# Designing an antibody Fv against a Brevundimonas TonB-domain protein

The target is a TonB C-terminal domain-containing protein from Brevundimonas, and the sequence used may be just one domain of it. The binding site spans an arginine-rich helix, the neighbouring loops and a little of one strand.

Target sequence: MAALGAQVTPNWNLNCDMPGMDDLVIRVTVRLSADGQIIGTPRLQDTRNDPTWRAASEAMLRALRATSPFTVPDGFQAQEVPFRFETKRQCGNR

Starting antibody Fv: VH: EVQLQQSGAELVKPGASVKLSCTSSGFTSTDYLMQWVKQRPEEGLEWIGRIDTANGDTKYDPKFQGKATITVDTSSNTAYLQLNSLTSEDTALYYCTRIIHYKGKIYSYWGQGTLVTVSA VL: DIQMTQSPASLSASVGETVTITCRASGNIYGFLSWFQQKQGKSPQLLVYSADYLADGVPSRFSGSGSGTQYSLKINSLQPEDFGTYYCQHDDFDTHTFGGGTKLEIK

This is the structural model for those sequences.
């Protein structure tokens, strides 16, 4: 699970200068096939309309698509994978 | 070459049932969502529902609950749409469609459509 | 529960003109919106996904935009081959809804 999330964050491009961008937690559930393909549309757990949230969450959706297909462990079965991404870590890793 | 091939046209009587098929070929994954879409003559597209081929899970638009049943045979890469208790409102072209996500892109594939005509 | 309201229902325009088709969702759909083109007698073809990404092979005169509840498809410098019907779709695991369509006739 953590290894799958680490494949995503290199593709997650944030404008860390936006107000509040260092203080968001994005939870998204992704259905992955046995070979790591995204099946269907990823689902955000939380919905918010403020501009910083929308920028971060839309960037996350782009990052997920850029990552597909994921590298998955041997014997991985098709399943929903819950991810948790922190903008604080992403903006702090610069 | 990737392809969605649908079964041939159907002419059926009111009250009957019909089962349409959609066979995938040339795709590398057998785990996917297959969707079904209805289009009546001179009308727009209506989403019917979809099946997750990995676990058989289905979801339907409420308008099609009880009318449509979506199934899959993974050994033949074939999805099915069964329509029950047919009426003239069910006369339409029926499409299967699936989406692939790959390296930041989406690819959308549609079958050629199957015409169902309900006539007394 | 998301309803998609597409406008206009029909549109006539000349080659070389720029047109805009709009789609309004009854609630926030977070950019989970696609645009399809359907030519008469053919299956729908994906033009735009995720609000503003062009599908492979789609000419750059097509562009999508929008966020929240309001989305648009813009076609710059219309060509004769752009004749057809255009649909928006909210594409989500829980909600899959087409707009009513826009028939584009070129004069």
């Amino acid at each position: 699970m953590a290894a799958l999330g680490a494949q995503v964050t290199p593709n997650w491009n944030l404008n860390c200068d936006m107000p509040g961008m260092d203080d968001l937690v994005i939870r998204v559930t992704v259905r992955l096939s046995a070979d790591g393909q995204i099946i269907g549309t990823p689902r955000l757990q939380d919905t918010r309309n403020d501009p910083t949230w929308r920028a971060a969450s839309e960037a996350m959706l782009r990052a997920l698509r850029a990552t597909s297909p994921f590298t998955v462990p041997d014997g991985f079965q098709a399943q929903e994978v819950p991810f948790r991404f922190e903008t604080k870590r992403q903006c702090g890793n610069r | 070459e990737v392809q969605l091939q649908q079964s041939g046209a159907e002419l059926v009587k009111p009250g009957a049932s019909v089962k349409l098929s959609c066979t995938s070929s040339g795709f590398t994954s057998t785990d996917y969502l297959m969707q079904w879409v209805k289009q009546r003559p001179e009308e727009g597209l209506e989403w019917i529902g979809r099946i997750d081929t990995a676990n058989g899970d289905t979801k339907y638009d409420p308008k099609f609950q009880g009318k449509a049943t979506i199934t899959v045979d993974t050994s033949s890469n074939t999805a099915y749409l069964q329509l029950n208790s047919l009426t003239s409102e069910d006369t339409a072209l029926y499409y299967c469609t699936r989406i692939i996500h790959y390296k930041g892109k989406i690819y959308s594939y549609w079958g050629q459509g199957t015409l169902v005509t309900v006539s007394a | 529960d998301i309803q998609m309201t597409q406008s206009p229902a029909s549109l006539s325009a000349s080659v070389g003109e720029t047109v805009t088709i709009t789609c309004r969702a009854s609630g926030n759909i977070y950019g989970f919106l696609s645009w399809f083109q359907q030519k008469q007698g053919k299956s729908p073809q994906l033009l735009v996904y995720s609000a503003d990404y062009l599908a492979d092979g789609v000419p750059s005169r097509f562009s999508g935009s929008g966020s929240g509840t309001q989305y648009s498809l813009k076609i710059n410098s219309l060509q004769p081959e752009d004749f057809g019907t255009y649909y928006c779709q909210h594409d989500d695991f829980d909600t899959h809804t087409f707009g009513g369509g826009t028939k584009l006739e070129i004069k």

Numbering is sequential along each chain and follows no antibody scheme. All structures and binding changes here are computed, and none is confirmed by measurement.

## Trial 1

Light-chain Asp94→Asn alters a CDR-L3 residue that forms a salt bridge with target Arg43. The binder is predicted to hold the target far less firmly, and no reliable binding pose emerges. Asparagine keeps the shape but drops the charge, so the charge probably matters.

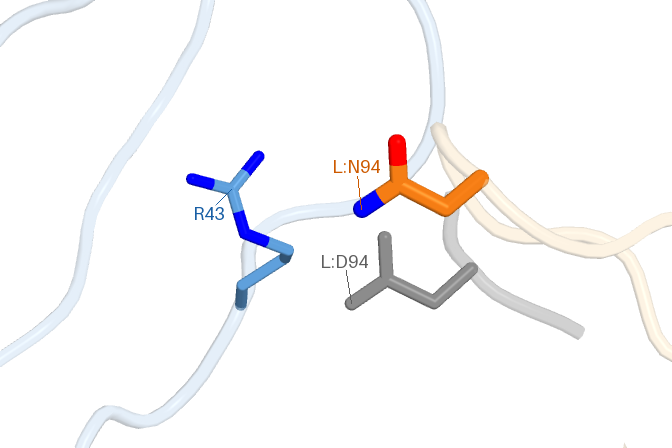
Light-chain Asp94→Asn beside target Arg43, with the old side chain gray, the new one orange and target residues blue. In every panel, a dashed line is a polar contact in that particular model; the text goes by what most predictions agree on, which may be fewer bonds.

## Trial 2

Heavy-chain Leu33→Gly removes a CDR-H1 side chain resting against target Ile39. Predicted binding falls steeply, and the model cannot place the antibody with confidence. Glycine presumably leaves a gap where the isoleucine needs a hydrophobic partner.

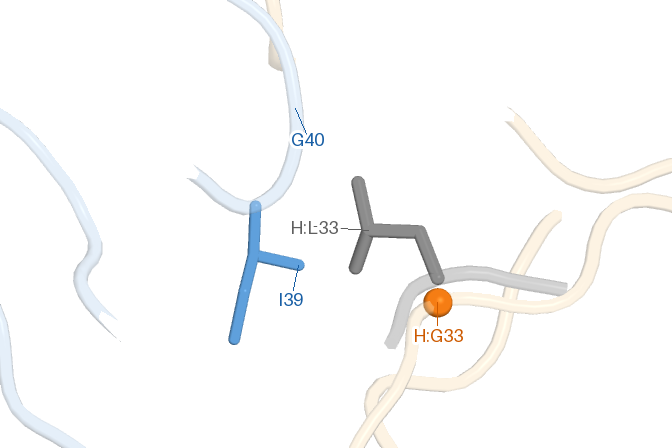
Heavy-chain Leu33→Gly, overlaid on the earlier design's pose, near target Ile39 and Gly40.

## Trial 3

Light-chain Phe93→Trp enlarges a CDR-L3 ring lying against target Arg31. The modelled complex is more favorable, and this variant becomes the running best. Tryptophan keeps that contact and also reaches target Thr29, Pro42, Arg43 and Glu80. Its broader face probably covers the surface better, and aromatic rings pair well with arginine.

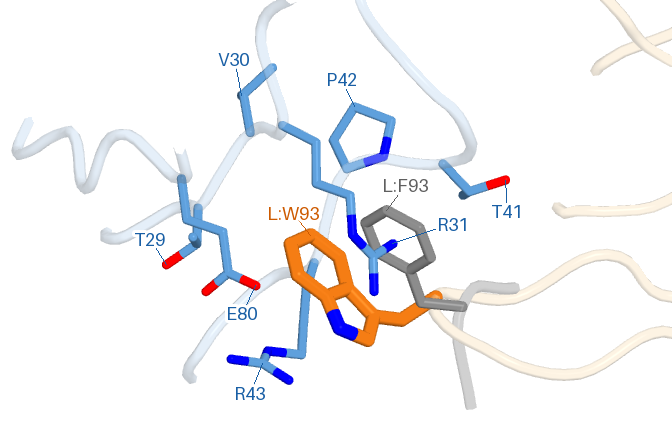
Light-chain Phe93→Trp among target Thr29, Arg31, Pro42, Arg43 and Glu80.

## Trial 4

Heavy-chain His101→Ser + Lys103→Leu changes CDR-H3. The histidine touches target Ile38 and hydrogen-bonds to the backbone of target Gly40, and both old residues bond to target Ser68 through their own backbones. The pair greatly underperforms the running best in predicted binding and yields no dependable pose. Losing the ring, the positive charge or both could be responsible.

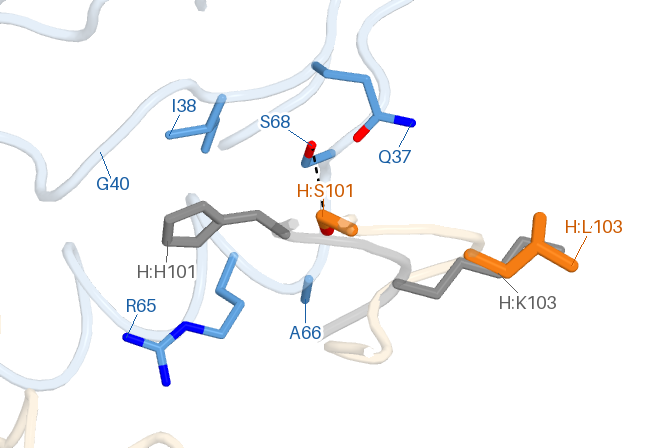
Heavy-chain His101→Ser + Lys103→Leu near target Ile38, Gly40, Arg65 and Ser68.

## Trial 5

Heavy-chain His101→Asp changes only the histidine that meets target Ile38, Gly40 and Ser68. According to the prediction, the variant binds far worse, with its placement unresolved. A short, charged side chain is probably a poor substitute for a ring against isoleucine.

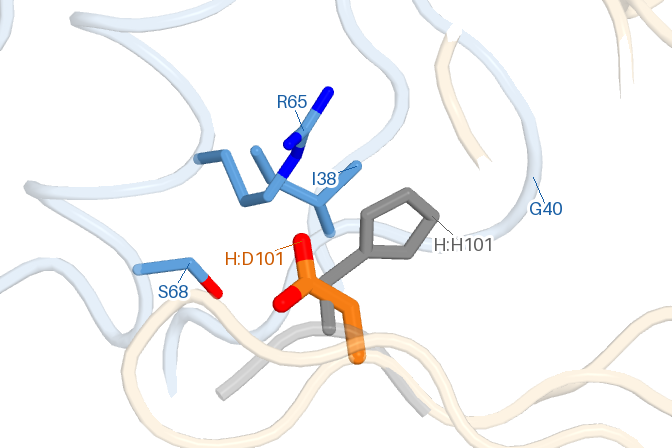
Heavy-chain His101→Asp with target Ile38, Gly40, Arg65 and Ser68.

## Trial 6

Heavy-chain Gly104→Ser adds a side chain where CDR-H3 makes a backbone-to-backbone hydrogen bond with target Arg65. From what the model says, this likely diminishes binding severely, and no convincing complex forms. The close approach may leave no room for a side chain, or may need backbone angles that favor glycine.

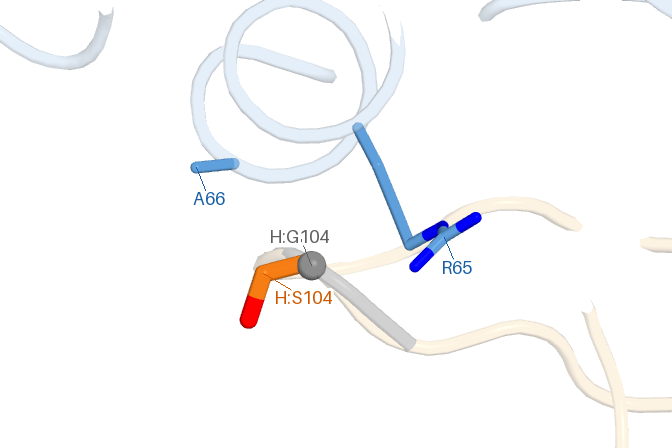
Heavy-chain Gly104→Ser beside target Arg65 and Ala66.

## Trial 7

Light-chain Tyr53→His replaces a CDR-L2 residue that lies against target Arg62 and hydrogen-bonds to it. The binder is expected to hold the target much more weakly, and its pose becomes uncertain. The smaller, more polar ring probably offers the arginine a poorer surface.

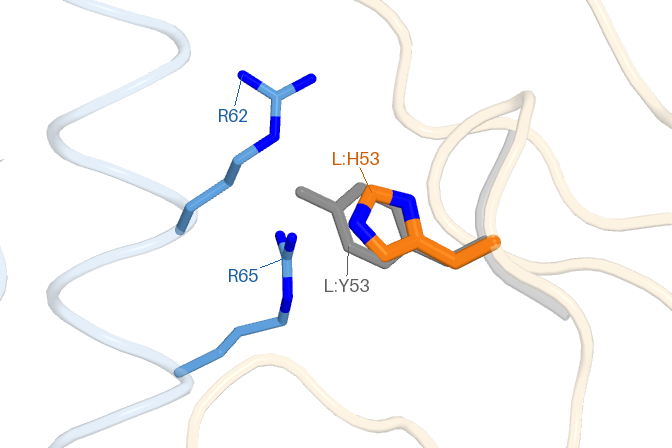
Light-chain Tyr53→His, superimposed on the earlier design's pose, near target Arg62 and Arg65.

## Trial 8

Light-chain Tyr30→Ala trims a CDR-L1 residue touching target Thr47. Predicted binding moves little, so the running best stays. Alanine still touches Thr47, and light-chain Phe32 gains contact with target Leu44, which suggests the tyrosine ring is dispensable.

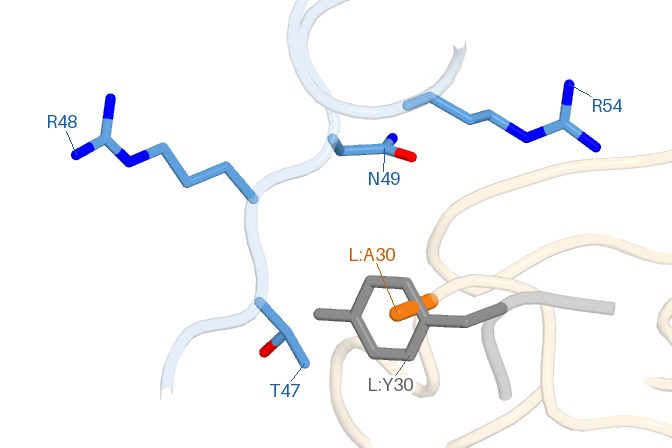
Light-chain Tyr30→Ala with target Thr47, Arg48, Asn49 and Arg54.

## Trial 9

Light-chain Gly31→Tyr puts a ring at a CDR-L1 position with no consistent target contact. The result is a gain in computed binding, and the substitution is carried forward. Tyrosine settles against target Glu58, apparently extending the interface along the helix.

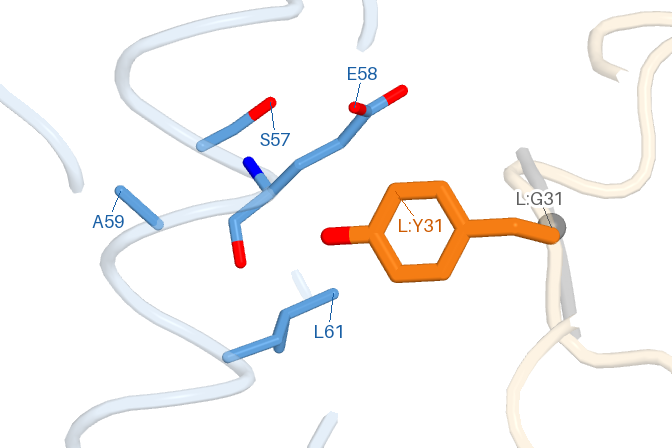
Light-chain Gly31→Tyr beside target Ser57, Glu58 and Leu61.

## Trial 10

Light-chain Trp93→Val shrinks the residue now touching target Arg31, Gly40 and Arg43. The variant falls far behind the running best in predicted binding. Valine retains only the Arg43 contact. Taken with the earlier phenylalanine result, this suggests the position rewards a broad aromatic surface.

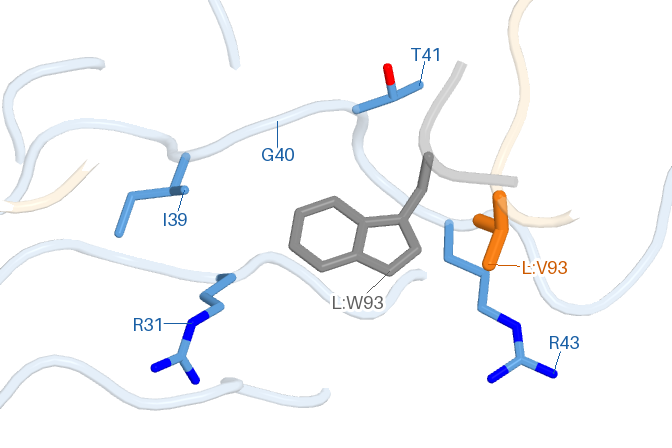
Light-chain Trp93→Val with target Arg31, Gly40 and Arg43.

## Trial 11

Heavy-chain Asn55→Ser + His101→Phe changes a CDR-H2 residue that only grazes target Arg31, along with the histidine meeting target Ile38, Gly40 and Ser68. The variant is predicted to bind better, and both substitutions enter the running best.

Serine remains marginal. Phenylalanine gives up the Gly40 hydrogen bond, keeps the other contacts and adds packing against target Arg65. In the light chain, Tyr31 gains contact with target Arg54 and a hydrogen bond to Glu58, Tyr49 bonds to target Thr41, and Tyr53 loses its bond to target Arg62. A preference for a ring at heavy-chain 101 would fit the serine and aspartate results, but neither substitution here is tested alone.

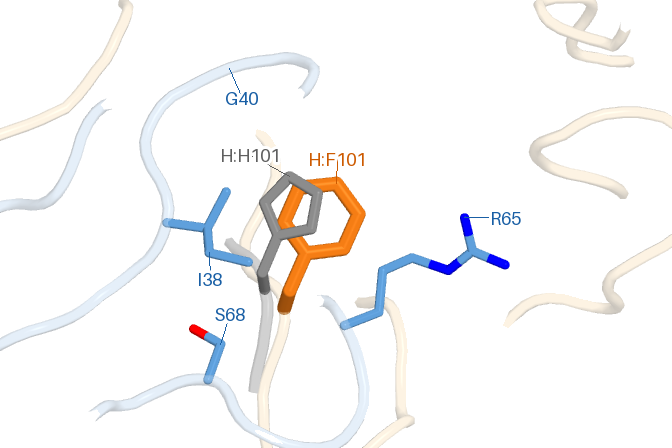
Heavy-chain His101→Phe among target Ile38, Gly40, Arg65 and Ser68.

## Trial 12

Light-chain Tyr30→Ser returns to the residue against target Thr47. The model indicates little effect on binding, and the tyrosine is kept. Serine only brushes Thr47. In the light chain, Phe32 gains target Leu44 and Ser67 hydrogen-bonds to target Arg54, while Tyr31 loses its bond to target Glu58. These shifts may roughly cancel.

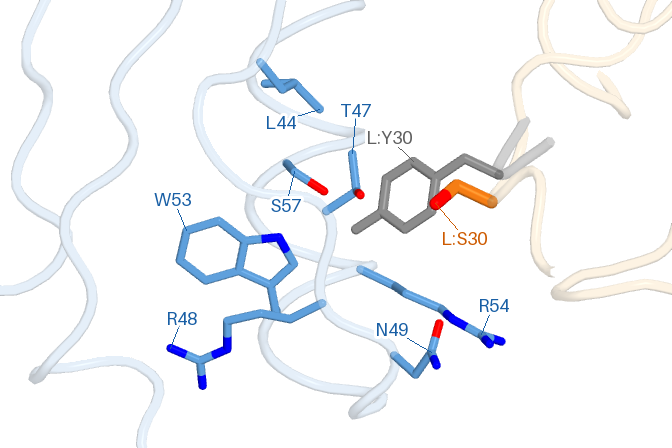
Light-chain Tyr30→Ser near target Leu44, Thr47, Arg48 and Arg54.

## Trial 13

Light-chain Tyr49→Arg alters a framework residue that hydrogen-bonds to target Thr41 and leans on target Arg65. The predicted hold on the target is far weaker, with no trustworthy pose. The change removes a ring and probably sets positive charge against positive charge.

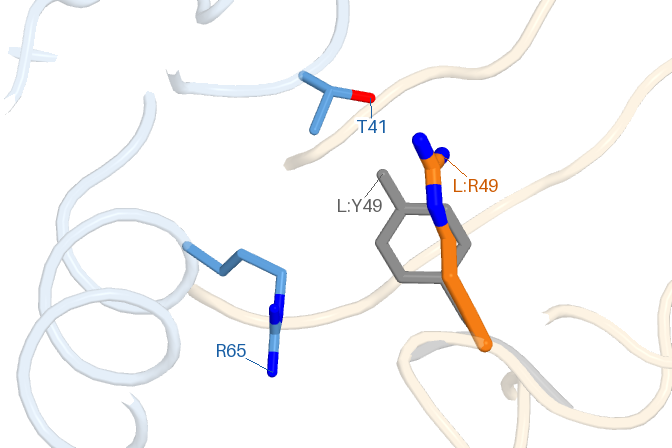
Light-chain Tyr49→Arg, overlaid on the earlier design's pose, with target Thr41 and Arg65.

## Trial 14

Heavy-chain Lys103→Arg changes a CDR-H3 residue whose backbone bonds to that of target Ser68. Predicted binding rises, giving a new running best. Arginine keeps that bond and adds hydrogen bonds to the backbone of target Thr67 and Pro69, probably because its guanidinium group can serve several carbonyls at once.

Light-chain contacts shift too. Tyr30, Phe32 and Ser67 pick up target Arg48, Leu44 and Arg54 respectively. Tyr31 loses its hydrogen bond to target Glu58, and Trp93 moves off target Arg31 and Gly40.

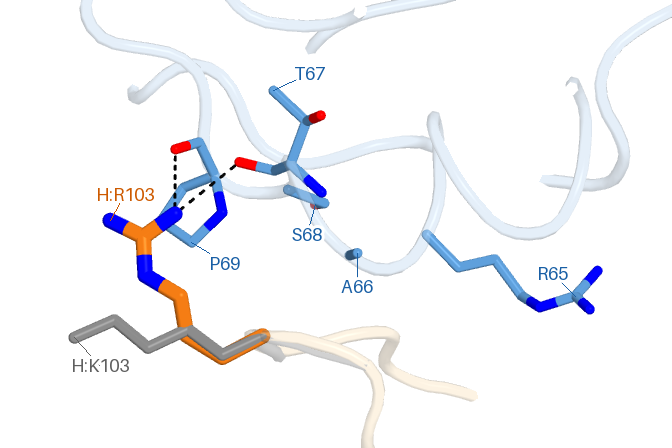
Heavy-chain Lys103→Arg beside target Thr67, Ser68 and Pro69.

## Trial 15

Heavy-chain Lys105→Tyr + light-chain Tyr30→Asn pairs a CDR-H3 position lacking stable target contact with one that touches target Thr47 and Arg48 and bonds to the Arg48 backbone. Computed binding shows no real difference, and neither substitution is kept. The new tyrosine finds no lasting partner, and asparagine touches only Thr47. Light-chain Tyr49 and Ser67 lose their hydrogen bonds to the target, and the contacts do not explain why this costs so little.

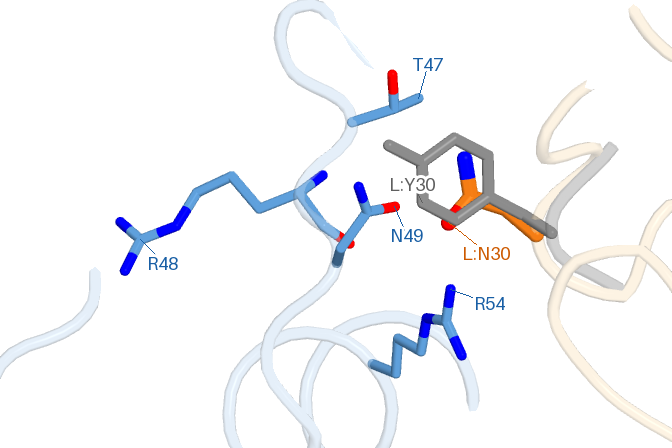
Light-chain Tyr30→Asn with target Thr47, Arg48, Asn49 and Arg54.

## Trial 16

Heavy-chain Asp31→Asn neutralizes a CDR-H1 residue that touches target Ser33 and hydrogen-bonds to the backbone of target Ala34. The variant trails the running best badly in predicted binding and has no well-defined pose. A carboxylate may accept that bond better than an amide does, though the contacts hardly explain so large a loss.

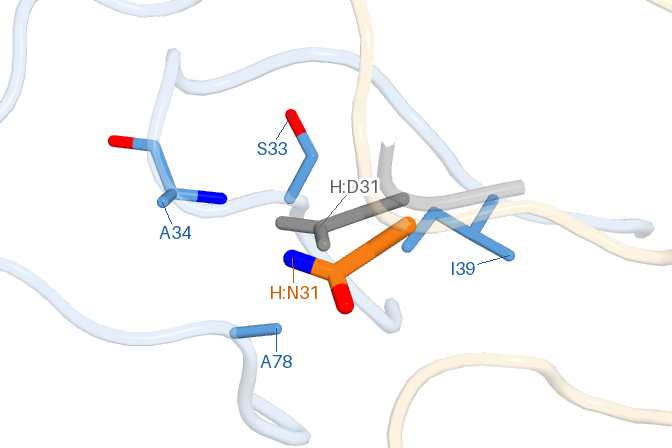
Heavy-chain Asp31→Asn, superimposed on the earlier design's pose, near target Ser33, Ala34 and Ala78.

## Trial 17

Heavy-chain Leu33→Tyr enlarges the side chain against target Ile39 and Gly40. The variant is predicted to bind about as well as the running best, and leucine stays. Tyrosine keeps both contacts, while heavy-chain Asp52 stops packing against target Arg31 and light-chain Trp93 leaves target Thr41. Given the glycine result, the position seems to need hydrophobic bulk, with little benefit beyond leucine.

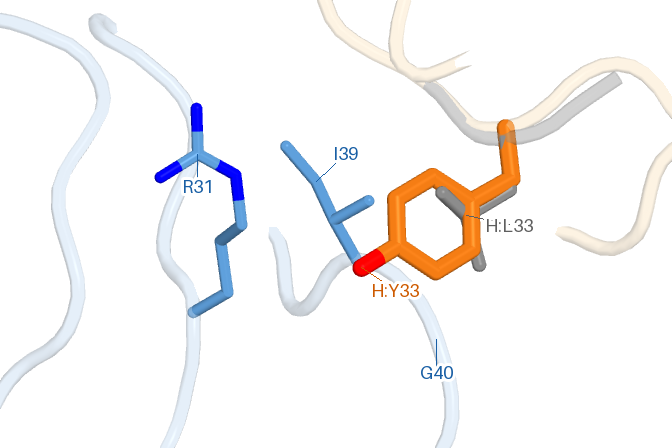
Heavy-chain Leu33→Tyr with target Arg31, Ile39 and Gly40.

## The final design

The overall best is the trial 14 design, carrying light-chain Gly31→Tyr + Phe93→Trp and heavy-chain Asn55→Ser + His101→Phe + Lys103→Arg. It is predicted to bind far better than the starting Fv, and its interface is modelled with confidence.

Final sequence: VH: EVQLQQSGAELVKPGASVKLSCTSSGFTSTDYLMQWVKQRPEEGLEWIGRIDTASGDTKYDPKFQGKATITVDTSSNTAYLQLNSLTSEDTALYYCTRIIFYRGKIYSYWGQGTLVTVSA VL: DIQMTQSPASLSASVGETVTITCRASGNIYYFLSWFQQKQGKSPQLLVYSADYLADGVPSRFSGSGSGTQYSLKINSLQPEDFGTYYCQHDDWDTHTFGGGTKLEIK

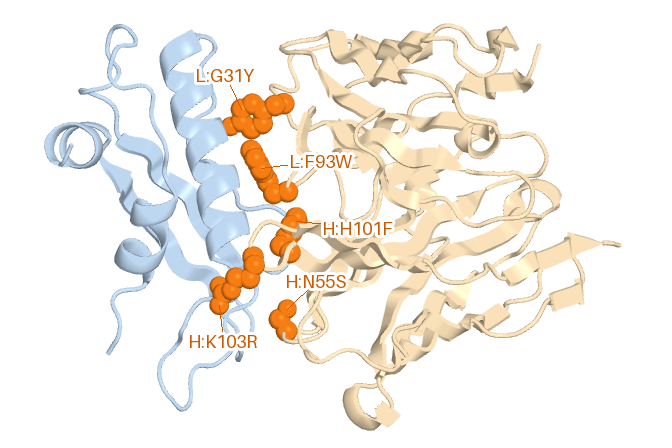
The whole final complex, with the target pale blue, the binder pale orange and side chains that differ from the start as orange spheres.

## What this target wants from a binder

The predictions favor aromatic side chains along the target's helix. Light-chain Tyr31 covers target Arg54, Ser57, Glu58 and Leu61, light-chain Tyr53 meets target Arg62, and light-chain Tyr49 and heavy-chain Phe101 lie against target Arg65. Just beyond, they favor heavy-chain Arg103 for bonding to the target backbone from Thr67 to Pro69, with glycine kept at heavy-chain 104.

The target stretch from Ile38 to Leu44 appears to want hydrophobic cover, supplied by heavy-chain Leu33 (or tyrosine) and Phe101 and by light-chain Phe32 and Trp93. Aspartate is favored over asparagine at heavy-chain 31 and light-chain 94, although the latter's salt bridge is not among the final contacts. Heavy-chain Asp52 forms a salt bridge with target Arg31 but is never varied. Light-chain 30 is permissive, tolerating alanine, serine and asparagine.

The predictions disfavor small side chains at heavy-chain 33 and 101 or light-chain 93, histidine at light-chain 53, and arginine at light-chain 49, where it would face target Arg65.